Target, a P27 family phage terminase small subunit from an Actinomycetota bacterium: MTESTNPKPPAGLSKRAQALWSATVSTVSLAAAELELLRHACVALDRCDEAAEVLARDGVVVTDRYGSPKQHPAADVEARNKALFARLVAQLGIEAPSSPKRVRRPASGPLAVDVPPRPAGVTAEPRERIRLA

Starting nanobody: QVQLQESGGGLVQPGGSLRLSCSASGSDVDDLSMGWYRQALGKQRELVANIFRSGRTLYIDSVKGRFTISRDNAKNMVYLQMNSLKPEDTAVYFCNAVEFPATGFGPTGNYWGQGTQVTVSS

Structure prediction before any mutation:
């Protein structure tokens, strides 16, 4: 018998993306459609990292077959996956990694205690879905 | 802080095989994006193959179907199995590792081994 009833991470994710998956499903009960969004967010995180590595090696400008400079295709991959990741994280109601610091999952297993990011001007409501426990 | 050590280079006849090994210390290999580059005499260093943290692999066209990059997390090793070797594959082969932060985007470290010579002589 497994120690967890939570859905397992999809195959083909980095440890970083698996940690995001596991932390999310251990603190929030997600419907099937939301699990699919989470899968896409995890994949987007990895694609973004992989594109960044390609750009670091090759530079952001490459030469086309006519010898003219053009943007490296990985720049588009990186930008689209950063944006996709941010949208999916927001749609799922979990904190984006590039947000102001502070609210870290204190440990990947235990509940992340919701720390209000700002007091004034914030509706208190949305946290039920996103604040995880 | 990551240290890389290559081995497995040598002299081989065309059509032969070699397996390059890269041992890593200072980090787990599945936390790194790791790959093999090569530099032929008088040429720029070029990517040969990479294995990303996710396990996805990337190869340049001239080695697809002949070379296989793989990772053994238990031994903390990355390998390049090189089959059907050609004289054009002669080069110094370097192991490379790219480190990423726990949070945020973009690489934080880029590490190289000392290189191992592969010579394919007809």
């Amino acid at each position: 018998m497994t120690e967890s009833t939570n859905p397992k991470p999809p195959a083909g994710l980095s440890k970083r993306a698996q940690a995001l998956w596991s932390a999310t499903v251990s603190t929030v009960s997600l419907a099937a459609a939301e699990l699919e969004l989470l899968r896409h967010a995890c994949v987007a995180l990895d694609r973004c990292d992989e594109a960044a590595e390609v750009l670091a090696r090759d530079g952001v400008v490459v030469t086309d077959r006519y010898g003219s400079p053009k943007q490296h295709p990985a720049a588009d991959v990186e930008a689209r996956n950063k944006a996709l990741f941010a949208r999916l994280v927001a749609q799922l109601g979990i904190e984006a990694p590039s947000s102001p610091k502070r609210v870290r999952r204190p440990a990947s297993g235990p509940l992340a205690v919701d720390v209000p990011p700002r007091p004034a001007g914030v509706t208190a409501e949305p946290r039920e879905r996103i604040r995880l426990a | 802080q990551v240290q890389l050590q290559e081995s497995g280079g040598g002299l081989v006849q065309p059509g032969g095989s070699l397996r390059l090994s890269c041992s890593a210390s200072g980090s787990d290999v599945d936390d790194l994006s790791m790959g093999w580059y090569r530099q032929a005499l008088g040429k720029q260093r070029e990517l040969v193959a990479n294995i990303f943290r996710s396990g996805r692999t990337l190869y340049i066209d001239s080695v697809k179907g002949r070379f296989t990059i793989s990772r053994d997390n238990a031994k903390n090793m990355v390998y390049l199995q090189m089959n059907s070797l050609k004289p054009e594959d002669t080069a110094v082969y370097f192991c490379n590792a790219v480190e990423f932060p726990a949070t945020g985007f973009g690489p934080t470290g880029n590490y190289w081994g000392q290189g191992t010579q592969v010579t394919v002589s007809s």

The site centred on a target helix bearing the acidic Asp46, Asp49, Glu50 and Glu53 and the basic Arg47 and Arg57, with Lys15 and Arg16 nearby. The binder's CDR1 aspartates paired with Lys15, its CDR2 lay against the acidic residues, and its framework Tyr37 and Leu47 met Arg57. All structures and binding changes here were predicted computationally, not measured.

## Candidate 1

The P101Y + T103E variant, modelled with the target, was seemingly a much weaker binder. Both CDR3 residues had only grazed target Arg16, yet no reliable pose remained. Losing proline's rigidity may have changed the loop, but the substitutions were not separated.

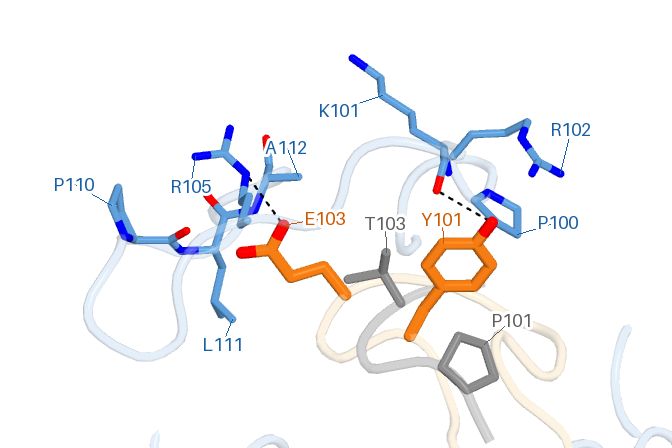
P101Y + T103E, with old side chains gray, new ones orange and target residues, including Lys101, Arg102 and Arg105, blue. Only one of the repeated predictions is pictured each time, with dashes for its possible hydrogen bonds; the text counts only contacts that most of the models share.

## Candidate 2

Our calculations indicated that T103F was roughly neutral toward complex formation. Binder Thr103 had brushed target Arg16, whereas the phenylalanine rested on target Pro97. This nonpolar contact brought no evident advantage, and the starting design remained the parent sequence.

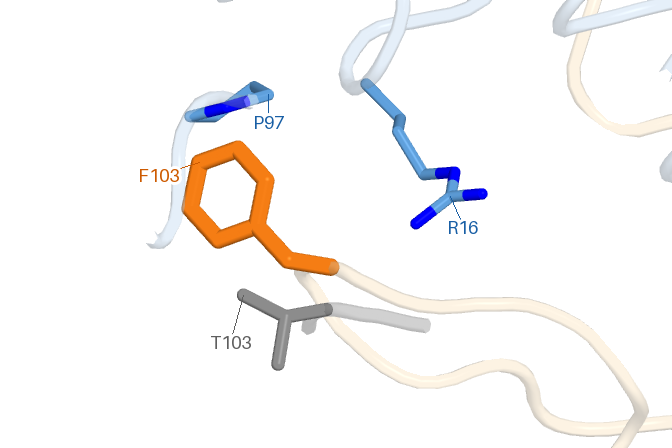
T103F near target Arg16 and Pro97, with the old binder overlaid on the new pose.

## Candidate 3

In the F52L + R53Y variant, predicted recognition of the target was far poorer. In CDR2, Phe52 had covered target Glu50 and Glu53, and Arg53 had formed a salt bridge with target Asp49, though close to the like-charged Arg16. The binder could no longer be placed confidently, perhaps because packing and charge pairing were disturbed together.

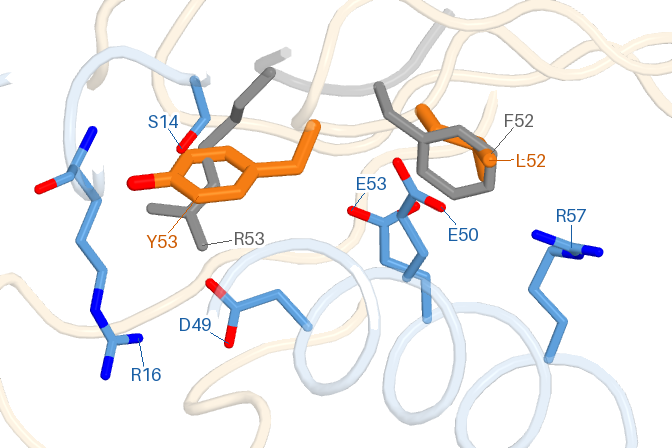
F52L + R53Y with target Arg16, Asp49, Glu50 and Glu53.

## Candidate 4

Modelled in complex, M34V + L58N appeared to be a much stronger binder, and it became the parent sequence. Neither position, in CDR1 and CDR2 respectively, touched the target steadily before or after. The pose shifted, separating binder Tyr37 from target Arg57 and binder Phe100 from target Asp49. These contacts did not explain the gain, which may have come from altered loop support.

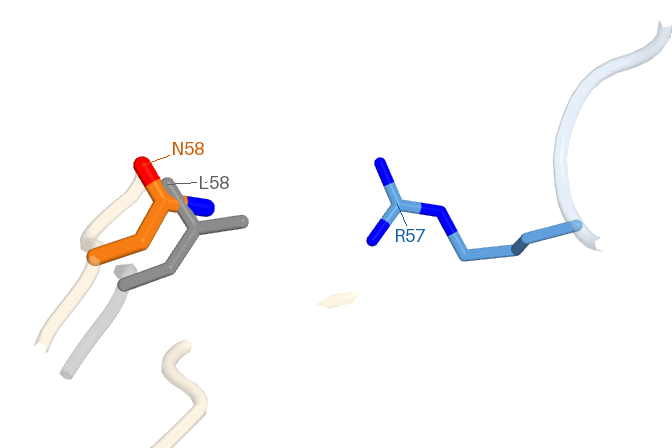
L58N with target Arg57.

## Candidate 5

Calculations indicated that S54V + F105Q strongly disfavored complex formation. Ser54 in CDR2 had hydrogen-bonded to target Glu50 beside Ser14 and Asp46, while Phe105 in CDR3 had leaned on target Cys48. No dependable pose emerged, possibly for want of the hydroxyl, the ring or both.

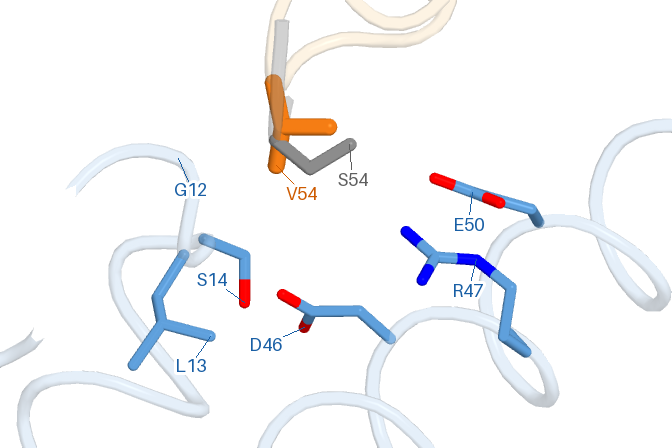
S54V with target Ser14, Asp46 and Glu50.

## Candidate 6

With F52L + P101D, computed recognition was much poorer. Binder Phe52 had spanned target Glu50, Glu53 and Val54, while binder Pro101 had skimmed target Arg16. The new placement was uncertain. Leucine may have covered the helix less well, although the proline's loss could also have contributed.

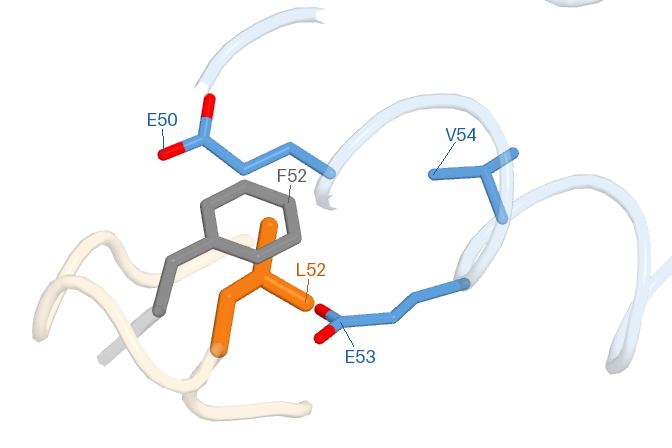
F52L with target Glu50, Glu53 and Val54.

## Candidate 7

The modelled S54N + G104N variant seemed a far weaker binder. Binder Ser54 had hydrogen-bonded to target Glu50, and Gly104 in CDR3 had lightly touched target Arg16. No convincing complex formed with the asparagines, whose bulk may have crowded the serine's site or restricted the CDR3 backbone.

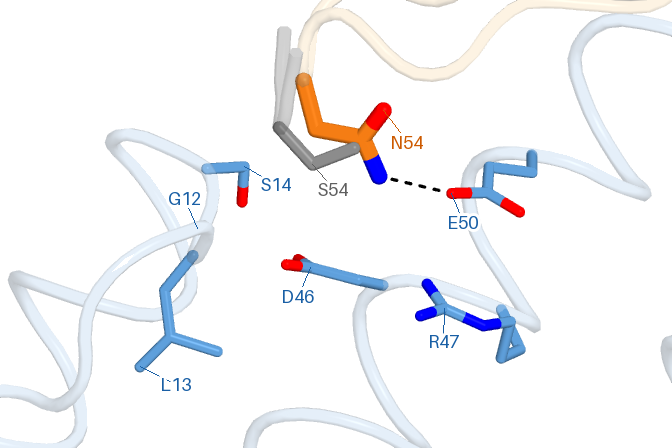
S54N with target Ser14, Asp46 and Glu50.

## Candidate 8

Our calculations indicated that T103F, now on the M34V + L58N background, favored complex formation, and it joined the parent sequence. Like the threonine, binder Phe103 only grazed target Arg16, and binder Arg53 moved near that same positive residue. Neither observation explained the improvement, but the substitution's effect apparently depended on its background.

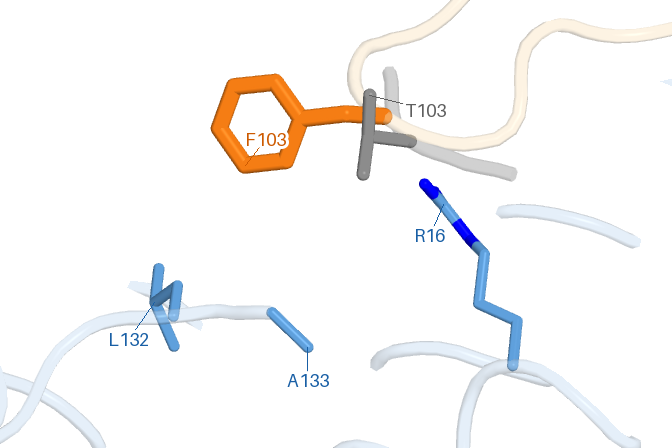
T103F with target Arg16, Leu132 and Ala133.

## Candidate 9

In the S54R variant, predicted recognition was far poorer. Binder Ser54 had nestled against target Asp46 and Glu50, hydrogen-bonding to the latter, whereas arginine reached target Ser14 and the Gly12 backbone. Some packing appeared elsewhere, but binder Asp28 lost its salt bridge to target Lys15, and binder Arg53 came off target Asp49. Even beside acidic residues, a compact fit seemed more useful than positive charge.

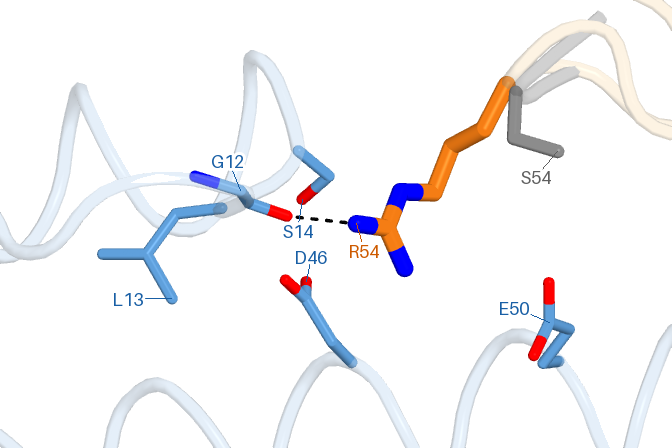
S54R with target Gly12, Ser14, Asp46 and Glu50, the old binder overlaid on the new pose.

## Candidate 10

The N50I + V98L variant, modelled with the target, was seemingly a stronger binder and became the parent sequence. In CDR2, Asn50 had scarcely reached target Arg57, whereas Ile50 packed against it. In CDR3, Leu98 kept valine's contact with that arginine. The pose shifted, and binder Gly104 lost a backbone hydrogen bond to target Arg16. Together, the new side chains plausibly enclosed the aliphatic stem of Arg57 better.

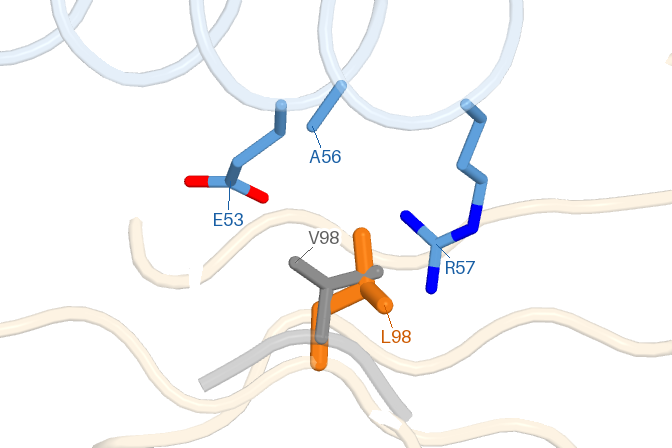
V98L with target Glu53, Ala56 and Arg57.

## Candidate 11

By our calculations, I50V + F100V disfavored complex formation. Binder Ile50 had packed against target Arg57, and binder Phe100 against target Glu53, but the valines made only glancing contacts. In the shifted pose, binder Arg53 also lost its backbone hydrogen bond with Glu53. One or both valines were probably too short.

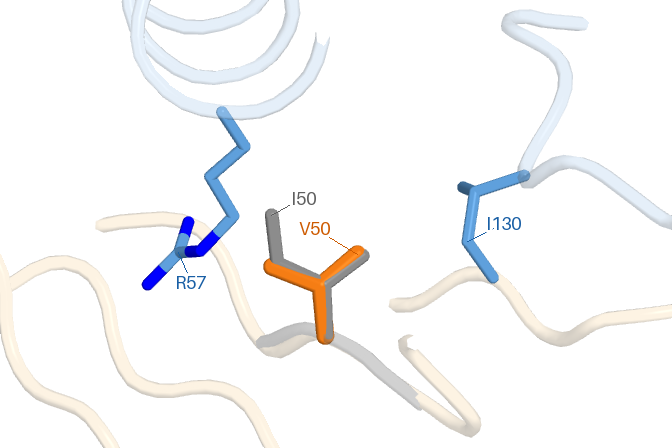
I50V with target Arg57 and Ile130, the old binder overlaid on the new pose.

## Candidate 12

With S33D, predicted recognition was much poorer. Ser33 in CDR1 had hydrogen-bonded to target Glu53 and Arg57. Aspartate put a negative charge near Glu53 and, in a different pose, paired with target Arg105. Repulsion may have compounded the loss of the serine's bonds.

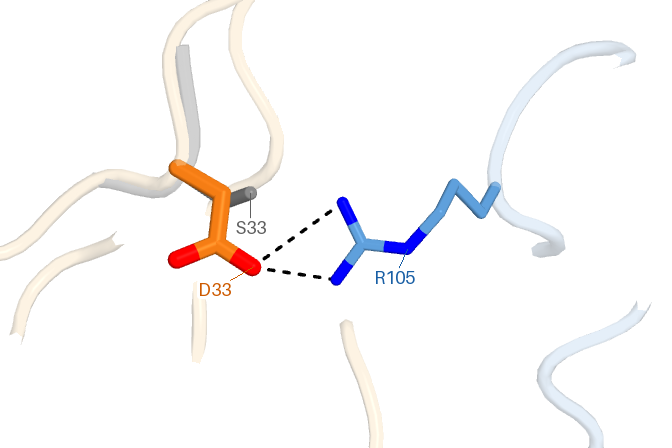
S33D with target Arg105, the old binder overlaid on the new pose.

## Candidate 13

In the model, F52T + S54R looked like a much weaker binder. It removed the CDR2 ring lying on target Glu50, Glu53 and Val54 and the hydroxyl bonded to Glu50, leaving no trustworthy pose. S54R had been damaging alone, so the threonine's share was unclear.

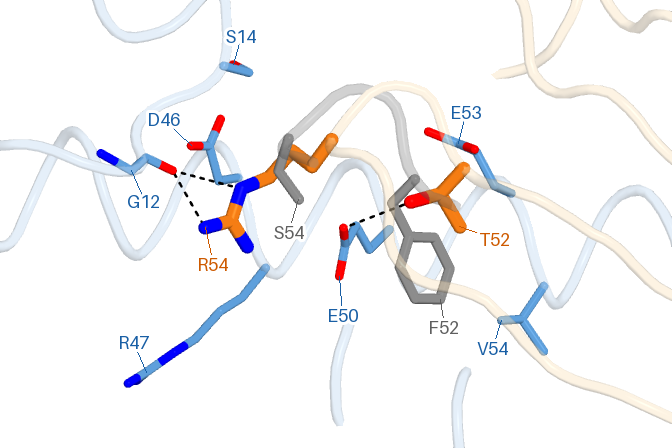
F52T + S54R with target Asp46, Glu50, Glu53 and Val54.

## Candidate 14

Calculations indicated that S33N + N96H strongly disfavored complex formation. Binder Ser33 and CDR3 Asn96 had both hydrogen-bonded to target Arg57. In a different pose, Asn33 bonded only to target Glu53, which His96 just brushed. Releasing Arg57 was a likely cause.

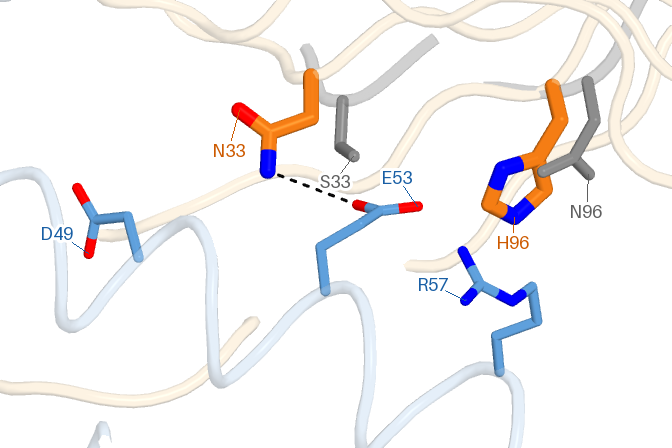
S33N + N96H with target Asp49, Glu53 and Arg57.

## Candidate 15

In the D30W + F52K variant, computed recognition was far poorer. Binder Asp30 had formed a salt bridge with target Lys15, and binder Phe52 had lain along the acidic helix. The variant had no well-defined placement, perhaps because tryptophan could not supply the charge, or lysine the flat surface.

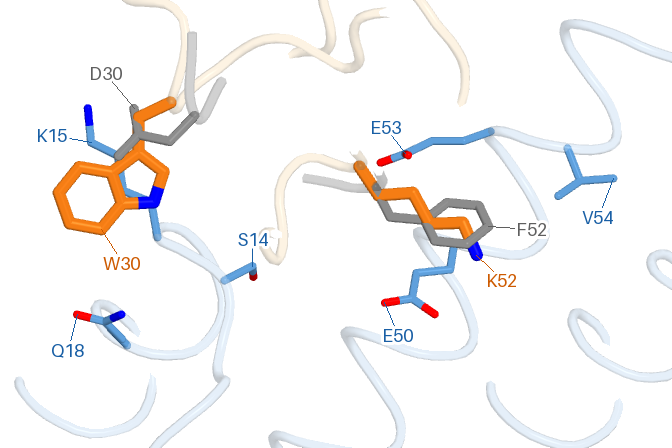
D30W + F52K with target Lys15, Glu50, Glu53 and Val54.

## Candidate 16

The modelled L98I variant seemed about equal as a binder, and the parent sequence was kept. Both isomers packed against target Arg57. The pose shifted, and binder Asp31 lost its packing on target Lys15 and binder Tyr37 its hydrogen bond to Arg57, at little apparent cost.

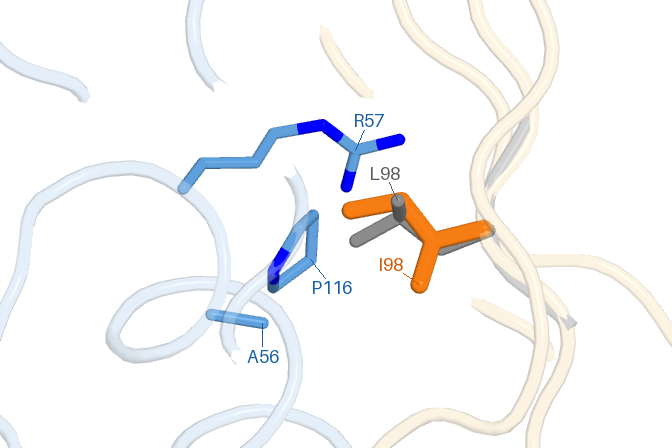
L98I with target Ala56, Arg57 and Pro116, the old binder overlaid on the new pose.

## Candidate 17

Our calculations indicated that S33V + G106R strongly disfavored complex formation. Binder Val33 kept the packing on target Glu53 and the backbone bond with Arg57, but lost serine's side-chain hydrogen bonds to both. As the pose shifted, binder Arg53 lost contacts with target Asp49 and Glu53. CDR3 position 106 made no lasting contact either way, so the missing hydroxyl was the simpler explanation, though a loop effect remained possible.

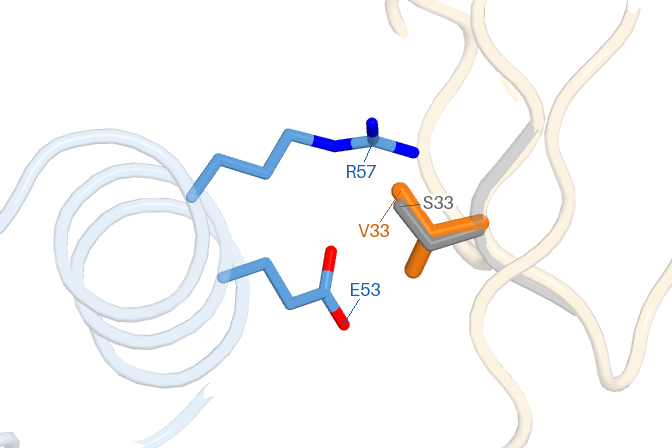
S33V with target Glu53 and Arg57, the old binder overlaid on the new pose.

## The design and its site

The best design was candidate 10, carrying M34V + N50I + L58N + V98L + T103F. It had a confidently modelled interface and was predicted to bind far better than the starting nanobody.

Final sequence: QVQLQESGGGLVQPGGSLRLSCSASGSDVDDLSVGWYRQALGKQRELVAIIFRSGRTNYIDSVKGRFTISRDNAKNMVYLQMNSLKPEDTAVYFCNALEFPAFGFGPTGNYWGQGTQVTVSS

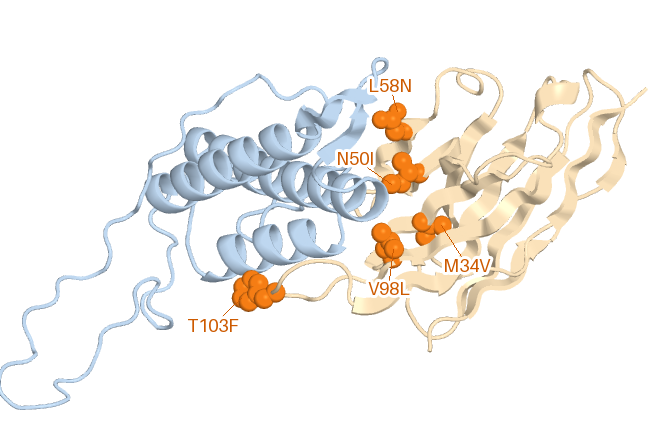
The whole final complex, with the target pale blue, the binder pale orange and side chains that differ from the start as orange spheres.

The predictions favored a binder that surrounded target Arg57 with both nonpolar packing and hydrogen bonds. Binder Leu47, Ile50 and leucine or isoleucine at 98 supplied packing, while Ser33, Tyr37 and Asn96 supplied the bonds. Along target Glu50 and Glu53, they favored small hydroxyl side chains at binder positions 33 and 54, with Arg53 and Arg56 forming salt bridges. Aromatic rings at binder 52 and 100 also appeared useful, although neither was replaced alone. Binder Asp28, Asp30 and Asp31 provided an acidic cluster for target Lys15.

Away from the main contacts, the predictions favored binder Val34 and Asn58 as a pair, and Phe103 on that background. They argued most directly against aspartate at 33 and arginine at 54. Every candidate that replaced Ser33, Phe52, Ser54 or Pro101 was predicted to bind much more weakly, though mostly alongside a second substitution.